User: An arginine on one of the target's helices faces an aspartate of the nanobody. What are these two proteins?

Advisor: The target is a DUF732 domain-containing protein from Streptomyces, possibly just one domain of it. Every structure and binding effect here is a computational prediction, not a measurement. Numbering runs sequentially along each chain, without an antibody scheme.

Target: MDIGAAEKATGIPPEPTVAKRAELLRALAAANPDIVKYENKAVDAARNQCSAVNGGAQRLDWLAAQRFTYKDVTTSEAQGKQINQALKGLGFCKV

Starting nanobody: QVQLVESGGGLVQPGRSLRLSCAASGYTFSSYDMAWYRQAPGKQRELVASILTNGNTNYADSVKGRFTISRDNGKNTVYLQMNSLKPEDTAVYYCNVWFILYWGQGTQVTVSS

In silico complex, binder last:
């Protein structure tokens, strides 16, 4: 069965290389230093956020805030905006 | 290869409950958000509920308070508990790796007297 607007190819990028991972974590920390307290979770969250970025999600900044809020880490919508800008600027979501 | 298999649909009377399941394979289930969509004949497909990898959930206004999405990463399964079903909930329900092209074939839910 065909799947409407979500049929567009929206790739989640693979696990980043060591260099790409370090670059990502620095950018995430610039938005909210608490995020990198859980580095593997932060990398997974960034990869997942790419599905929303590539898929054209509404309220992208709010979604980033929800995705990067975990345990004792709280991420605001403004920090979510910074995260989305960083993902786009780094080309992290390109597949 | 990614496979999503929905089950649990059926014909039920208004006011009753159903629990849908979506068995996932072919990818690292715990690393991806999941969603349920539904599509009634002649209508646009709509998001019903979503659950992020961190457990945070979101619901369409029309189902909030009646439907609950959950996931079991140990069983690679996402669930939709549907309580207080109404005729307007009649649709084919699809699970999906959220914002990704991987969809199940769907399971029919019919709410009728």
């Amino acid at each position: 069965m065909d799947i409407g607007a979500a049929e567009k190819a929206t790739g989640i990028p693979p696990e980043p290389t060591v260099a790409k991972r370090a670059e990502l974590l620095r950018a995430l920390a610039a938005a909210n230093p608490d995020i990198v307290k859980y580095e593997n979770k932060a990398v997974d969250a960034a990869r997942n956020q790419c599905s929303a970025v590539n898929g054209g999600a509404q309220r992208l900044d709010w979604l980033a805030a929800q995705r990067f809020t975990y345990k004792d880490v709280t991420t605001s919508e403004a920090q979510g905006k910074q995260i989305n800008q960083a993902l786009k600027g780094l080309g992290f979501c390109k597949v | 290869q990614v496979q999503l298999v929905e089950s649990g649909g059926g014909l039920v009377q208004p006011g009753r409950s159903l629990r849908l399941s979506c068995a996932a394979s072919g990818y690292t289930f715990s690393s991806y958000d999941m969603a349920w969509y539904r599509q009634a004949p002649g209508k646009q497909r709509e998001l019903v509920a979503s659950i992020l990898t961190n457990g945070n959930t979101n619901y369409a206004d029309s189902v909030k308070g009646r439907f609950t999405i959950s996931r079991d990463n140990g069983k690679n399964t996402v669930y939709l508990q549907m309580n207080s079903l109404k005729p307007e909930d009649t649709a084919v329900y699809y699970c999906n790796v959220w914002f990704i092209l991987y969809w199940g074939q769907g399971t029919q839910v019919t709410v009728s007297s």

That arginine is the target's R67, paired with the binder's D33. Each trial makes one replacement in the working design, the best nanobody so far, and is compared with it.

User: What does L52I do in CDR2?

Advisor: Predicted binding is about the same, so leucine stays. L52 rests against the target's L63, Q66 and R67, and isoleucine keeps the latter two. A similarly sized hydrophobic side chain seems to serve here.

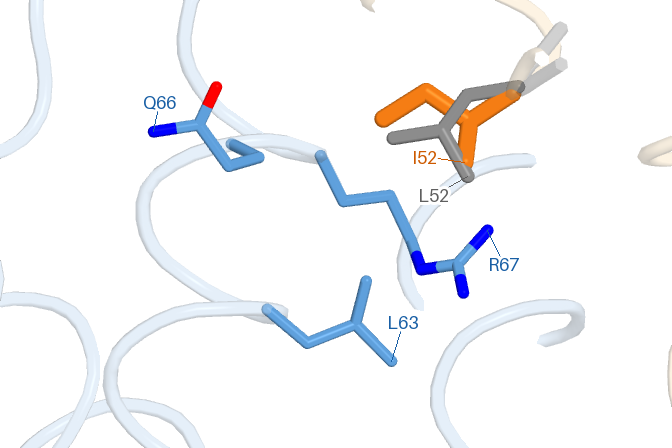
L52I beside the target's L63, Q66 and R67, with the old side chain gray, the new one orange and target residues blue. Throughout, dashed lines are the polar contacts of just the one model drawn; the discussion ignores those that don't recur across predictions.

User: And N56I, in the same loop?

Advisor: It is predicted to weaken binding and is set aside. N56 hydrogen-bonds to the backbone of the target's Q66, which isoleucine's side chain cannot do, and the variant has no reliable placement. This design may depend on that bond.

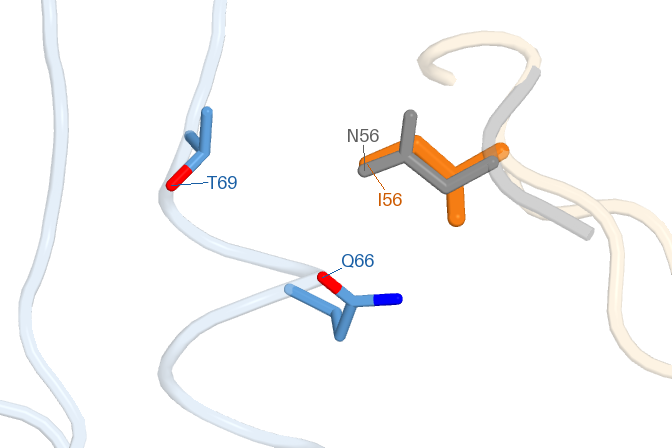
N56I with the target's Q66 and T69.

User: How about N54Y, also in CDR2?

Advisor: The nanobody is far less likely to bind, by the model, so N54 remains. Its small amide hydrogen-bonds to the target backbone at Q66, R67 and T69. Tyrosine yields no dependable pose, probably because its ring cannot reproduce that close fit.

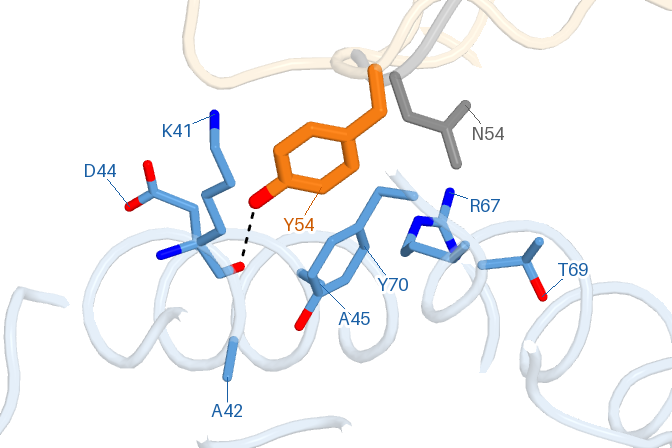
N54Y among target residues including D44, R67, T69 and Y70.

User: What happens with I100T in CDR3?

Advisor: The modelled interaction gets stronger, and T100 enters the working design. Isoleucine touches the target's T10 and I12, while threonine touches only T10. The nanobody shifts, bringing its Y102 against the target's A9. The smaller, more polar side chain may allow a better overall seating.

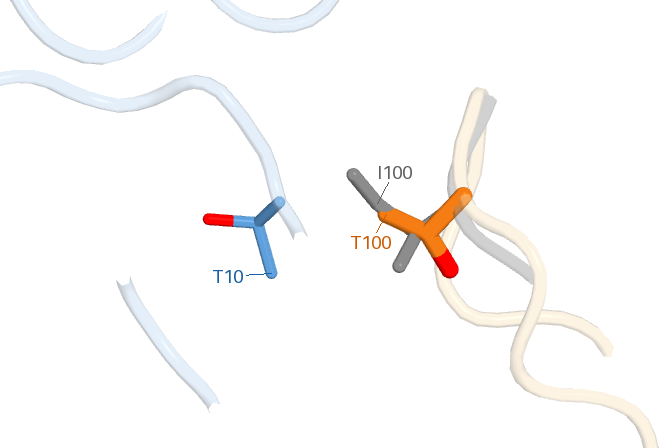
I100T near the target's T10, with the old binder laid onto the new pose.

User: And N56I with T100 in place?

Advisor: It is predicted to impair binding severely and is dropped. N56 now bonds to the target backbone at both Q66 and T69, and with isoleucine the model cannot place the nanobody with confidence. This design, too, seems to rely on those bonds.

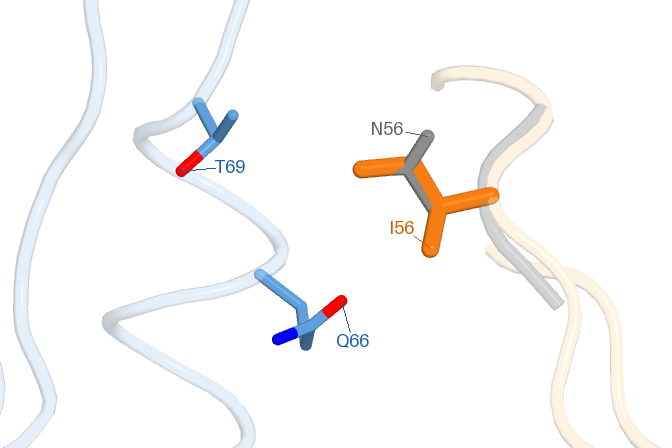
N56I next to the target's Q66 and T69.

User: What about Y102E in CDR3?

Advisor: Predicted binding weakens, so tyrosine is kept. Y102 lies against the target's A9, whereas glutamate meets M1 in a shifted pose. The binder's S31 and D33 gain bonds with the target's N48, but its L52 and F99 leave L63 and its Y32 leaves T10. A charged side chain seems a poor substitute for the ring.

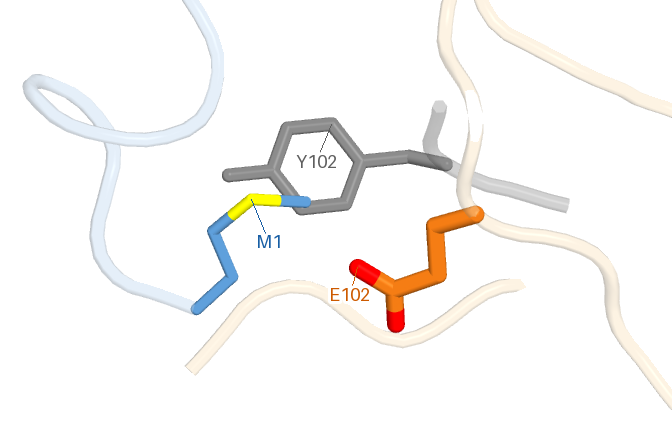
Y102E near the target's M1, with the old binder laid onto the new pose.

User: What does S31R do in CDR1?

Advisor: It is predicted to strengthen binding and joins the working design. Serine only grazes the target's I12 and N48. Arginine reaches E15 and D44 to form salt bridges, and its backbone hydrogen-bonds to N48. Those acidic partners apparently outweigh the like charge of the target's nearby R47. Elsewhere, the binder's Y32 trades T10 for I3, and its F99 trades L63 for S51.

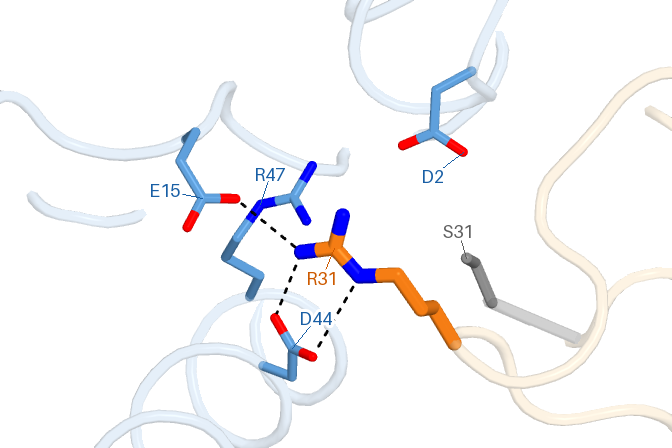
S31R with the target's D2, E15, D44 and R47.

User: And Y102W?

Advisor: This variant is less likely to bind, by the model, and is not kept. Y102 now nestles against the target's I3, A9 and T10, while tryptophan touches A6 and T10. Among other losses, the backbone bond between the binder's L101 and the target's A9 disappears. The larger ring may disturb its neighbors.

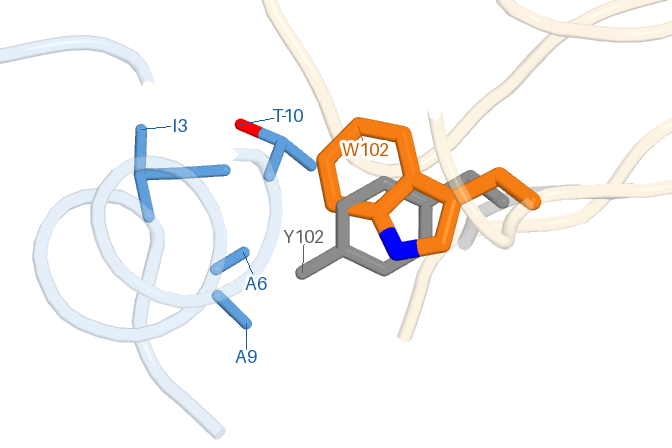
Y102W with the target's I3, A6, A9 and T10.

User: How does D33Q fare in CDR1?

Advisor: The modelled interaction gets much weaker, so D33 stays. Aspartate forms the salt bridge with the target's R67. Glutamine is longer and neutral, and gives no trustworthy pose, which suggests that the charge pair anchors the nanobody.

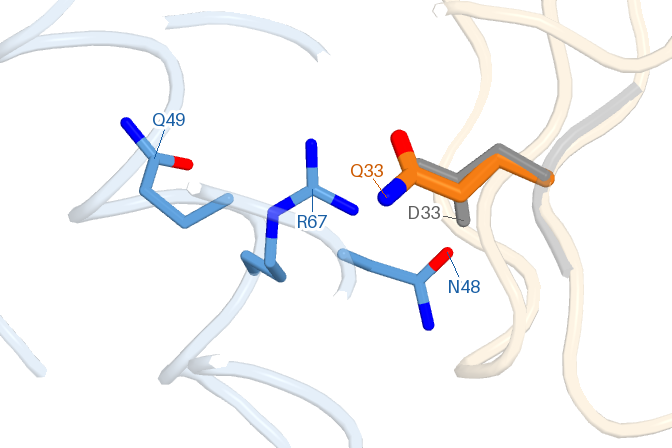
D33Q near the target's N48, Q49 and R67, with the variant laid onto the earlier design's pose.

User: What about N54D?

Advisor: It is predicted to weaken binding sharply and is discarded. The bonds from N54 to the target backbone at Q66, R67 and T69 give way to an uncertain pose. Aspartate matches asparagine's size but lacks its NH2 group, so the site probably needs a hydrogen-bond donor as well as a compact shape.

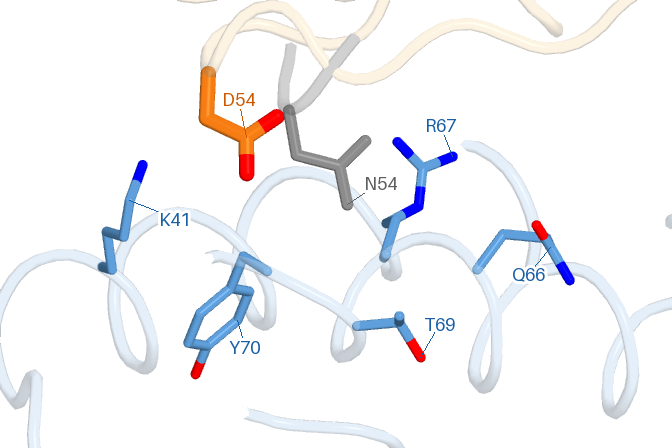
N54D among the target's K41, Q66, R67, T69 and Y70.

User: And G26I in CDR1?

Advisor: The modelled interaction is essentially unchanged, and glycine remains. G26 just brushes the target's M1, and isoleucine finds no lasting partner. Other contacts reshuffle, perhaps cancelling out: the binder's R31 loses its bridge to E15, for instance, while its T53 gains a bond to N48.

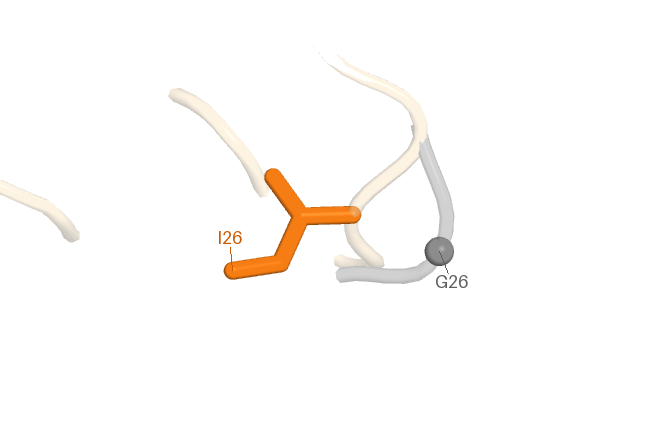
G26I, with the old binder laid onto the new pose and no target residue close enough to draw.

User: What does L52Y do?

Advisor: Binding becomes far less likely, by the model, so L52 is retained. Of leucine's target partners L63, Q66 and R67, tyrosine keeps only Q66. The pose moves, and despite new CDR1 contacts, the binder's W98 loses L63 and its F99 loses A52. Since isoleucine is tolerated, the ring is probably too bulky.

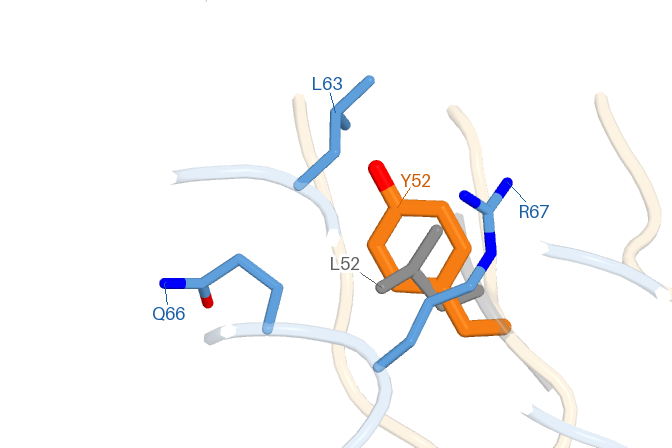
L52Y with the target's L63, Q66 and R67.

User: How about D33N?

Advisor: It is predicted to impair binding greatly and is left out. Asparagine has nearly aspartate's shape but cannot form the salt bridge to the target's R67, and no convincing pose emerges. Together with D33Q, this points to the negative charge as the key feature.

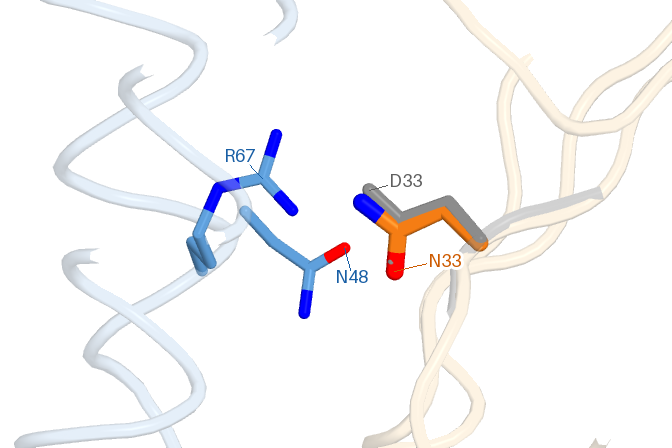
D33N near the target's N48 and R67, with the variant laid onto the earlier design's pose.

User: And Y102S?

Advisor: The modelled interaction gets weaker, so Y102 stays. Tyrosine covers the target's I3, A9 and T10, but serine holds no steady contact. The nanobody shifts, and its Y32 loses I3. Charged, larger and smaller replacements all fall short, suggesting that tyrosine's ring fits this patch particularly well.

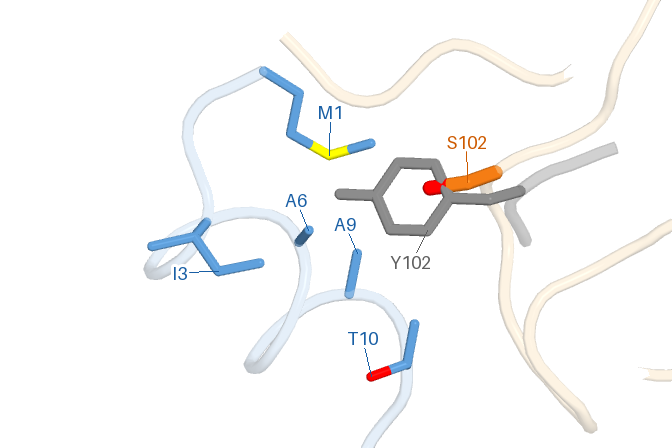
Y102S with the target's M1, I3, A6, A9 and T10.

User: What happens with Y32E in CDR1?

Advisor: Predicted binding is much weaker, and the replacement is dropped. Y32 sits against the target's I3 and I12, while glutamate leaves the pose unresolved. Placing a charge against two isoleucines is probably costly.

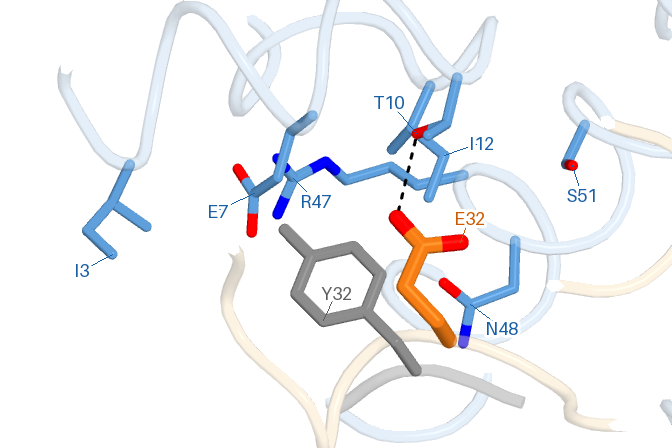
Y32E among target residues including I3, E7, I12 and R47.

User: And Y32V?

Advisor: It is predicted to leave binding about level, so Y32 is kept. Valine holds the target's I3 but not I12. The binder's F99 regains L63, while its L101 loses the backbone bond to A9. Hydrophobic character seems to matter more here than the ring itself.

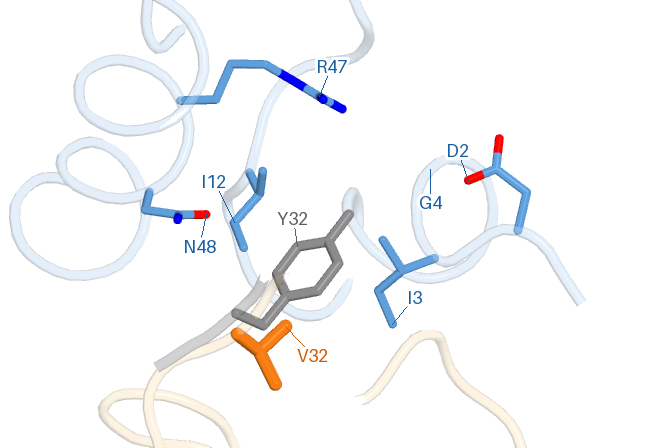
Y32V among target residues including I3, I12, R47 and N48.

User: What does N56I do with both R31 and T100 present?

Advisor: It is predicted to improve binding and enters the working design. Asparagine's bonds to the target backbone at Q66 and T69 are exchanged for isoleucine's close contact with both residues. The binder also gains hydrogen bonds from Y32 to R47 and from N58 to Q66. Only S31R separates this background from the previous N56I trial, so R31's salt bridges may hold the nanobody steady enough for the exchange to pay off.

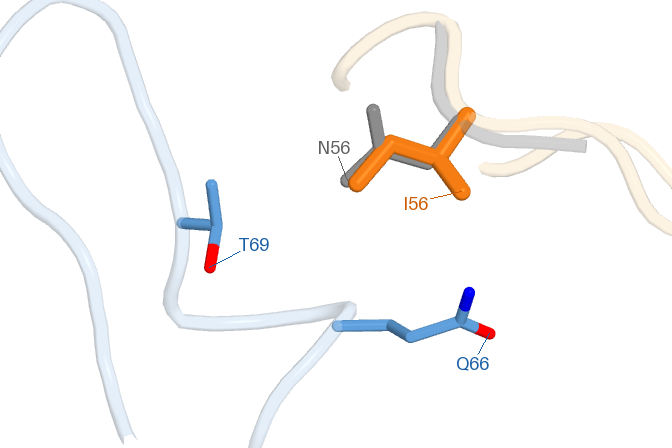
N56I alongside the target's Q66 and T69.

User: Which design comes out best overall?

Advisor: The one carrying I100T, S31R and N56I. By the model, it is far more likely to bind than the starting nanobody, and its interface is predicted with confidence.

Final nanobody: QVQLVESGGGLVQPGRSLRLSCAASGYTFSRYDMAWYRQAPGKQRELVASILTNGITNYADSVKGRFTISRDNGKNTVYLQMNSLKPEDTAVYYCNVWFTLYWGQGTQVTVSS

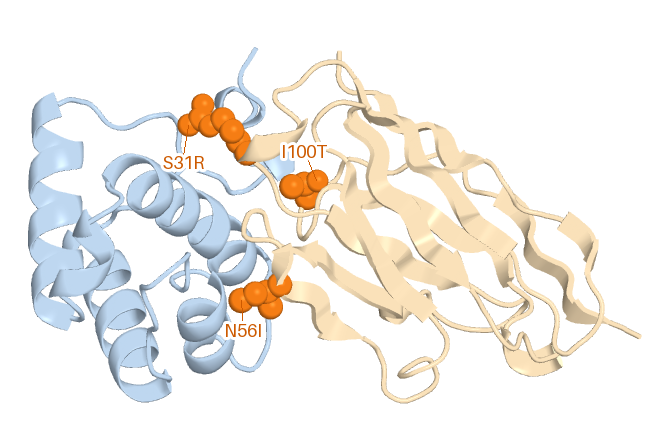
The whole final complex, with the target pale blue, the binder pale orange and side chains that differ from the start as orange spheres.

User: So what does this target want from a binder?

Advisor: The predictions favor three polar anchors: D33 facing the target's R67, R31 reaching its E15 and D44, and N54 bonding to its backbone around Q66 and T69.

Around these, they favor fitted, largely nonpolar contacts. Binder position 52 suits leucine or isoleucine against Q66 and R67, and position 32 suits tyrosine or valine against I3. Position 102 does best with tyrosine near the target's I3 and T10, and position 100 prefers threonine to isoleucine. The binder's W98 and F99 cover the target's L63, S51, A52 and A57, though no trial varies them. Isoleucine at 56 is favored only in the design that already has R31.

The predictions argue against neutralizing D33, putting tyrosine at 52 or 54, and placing an acid at 32, 54 or 102.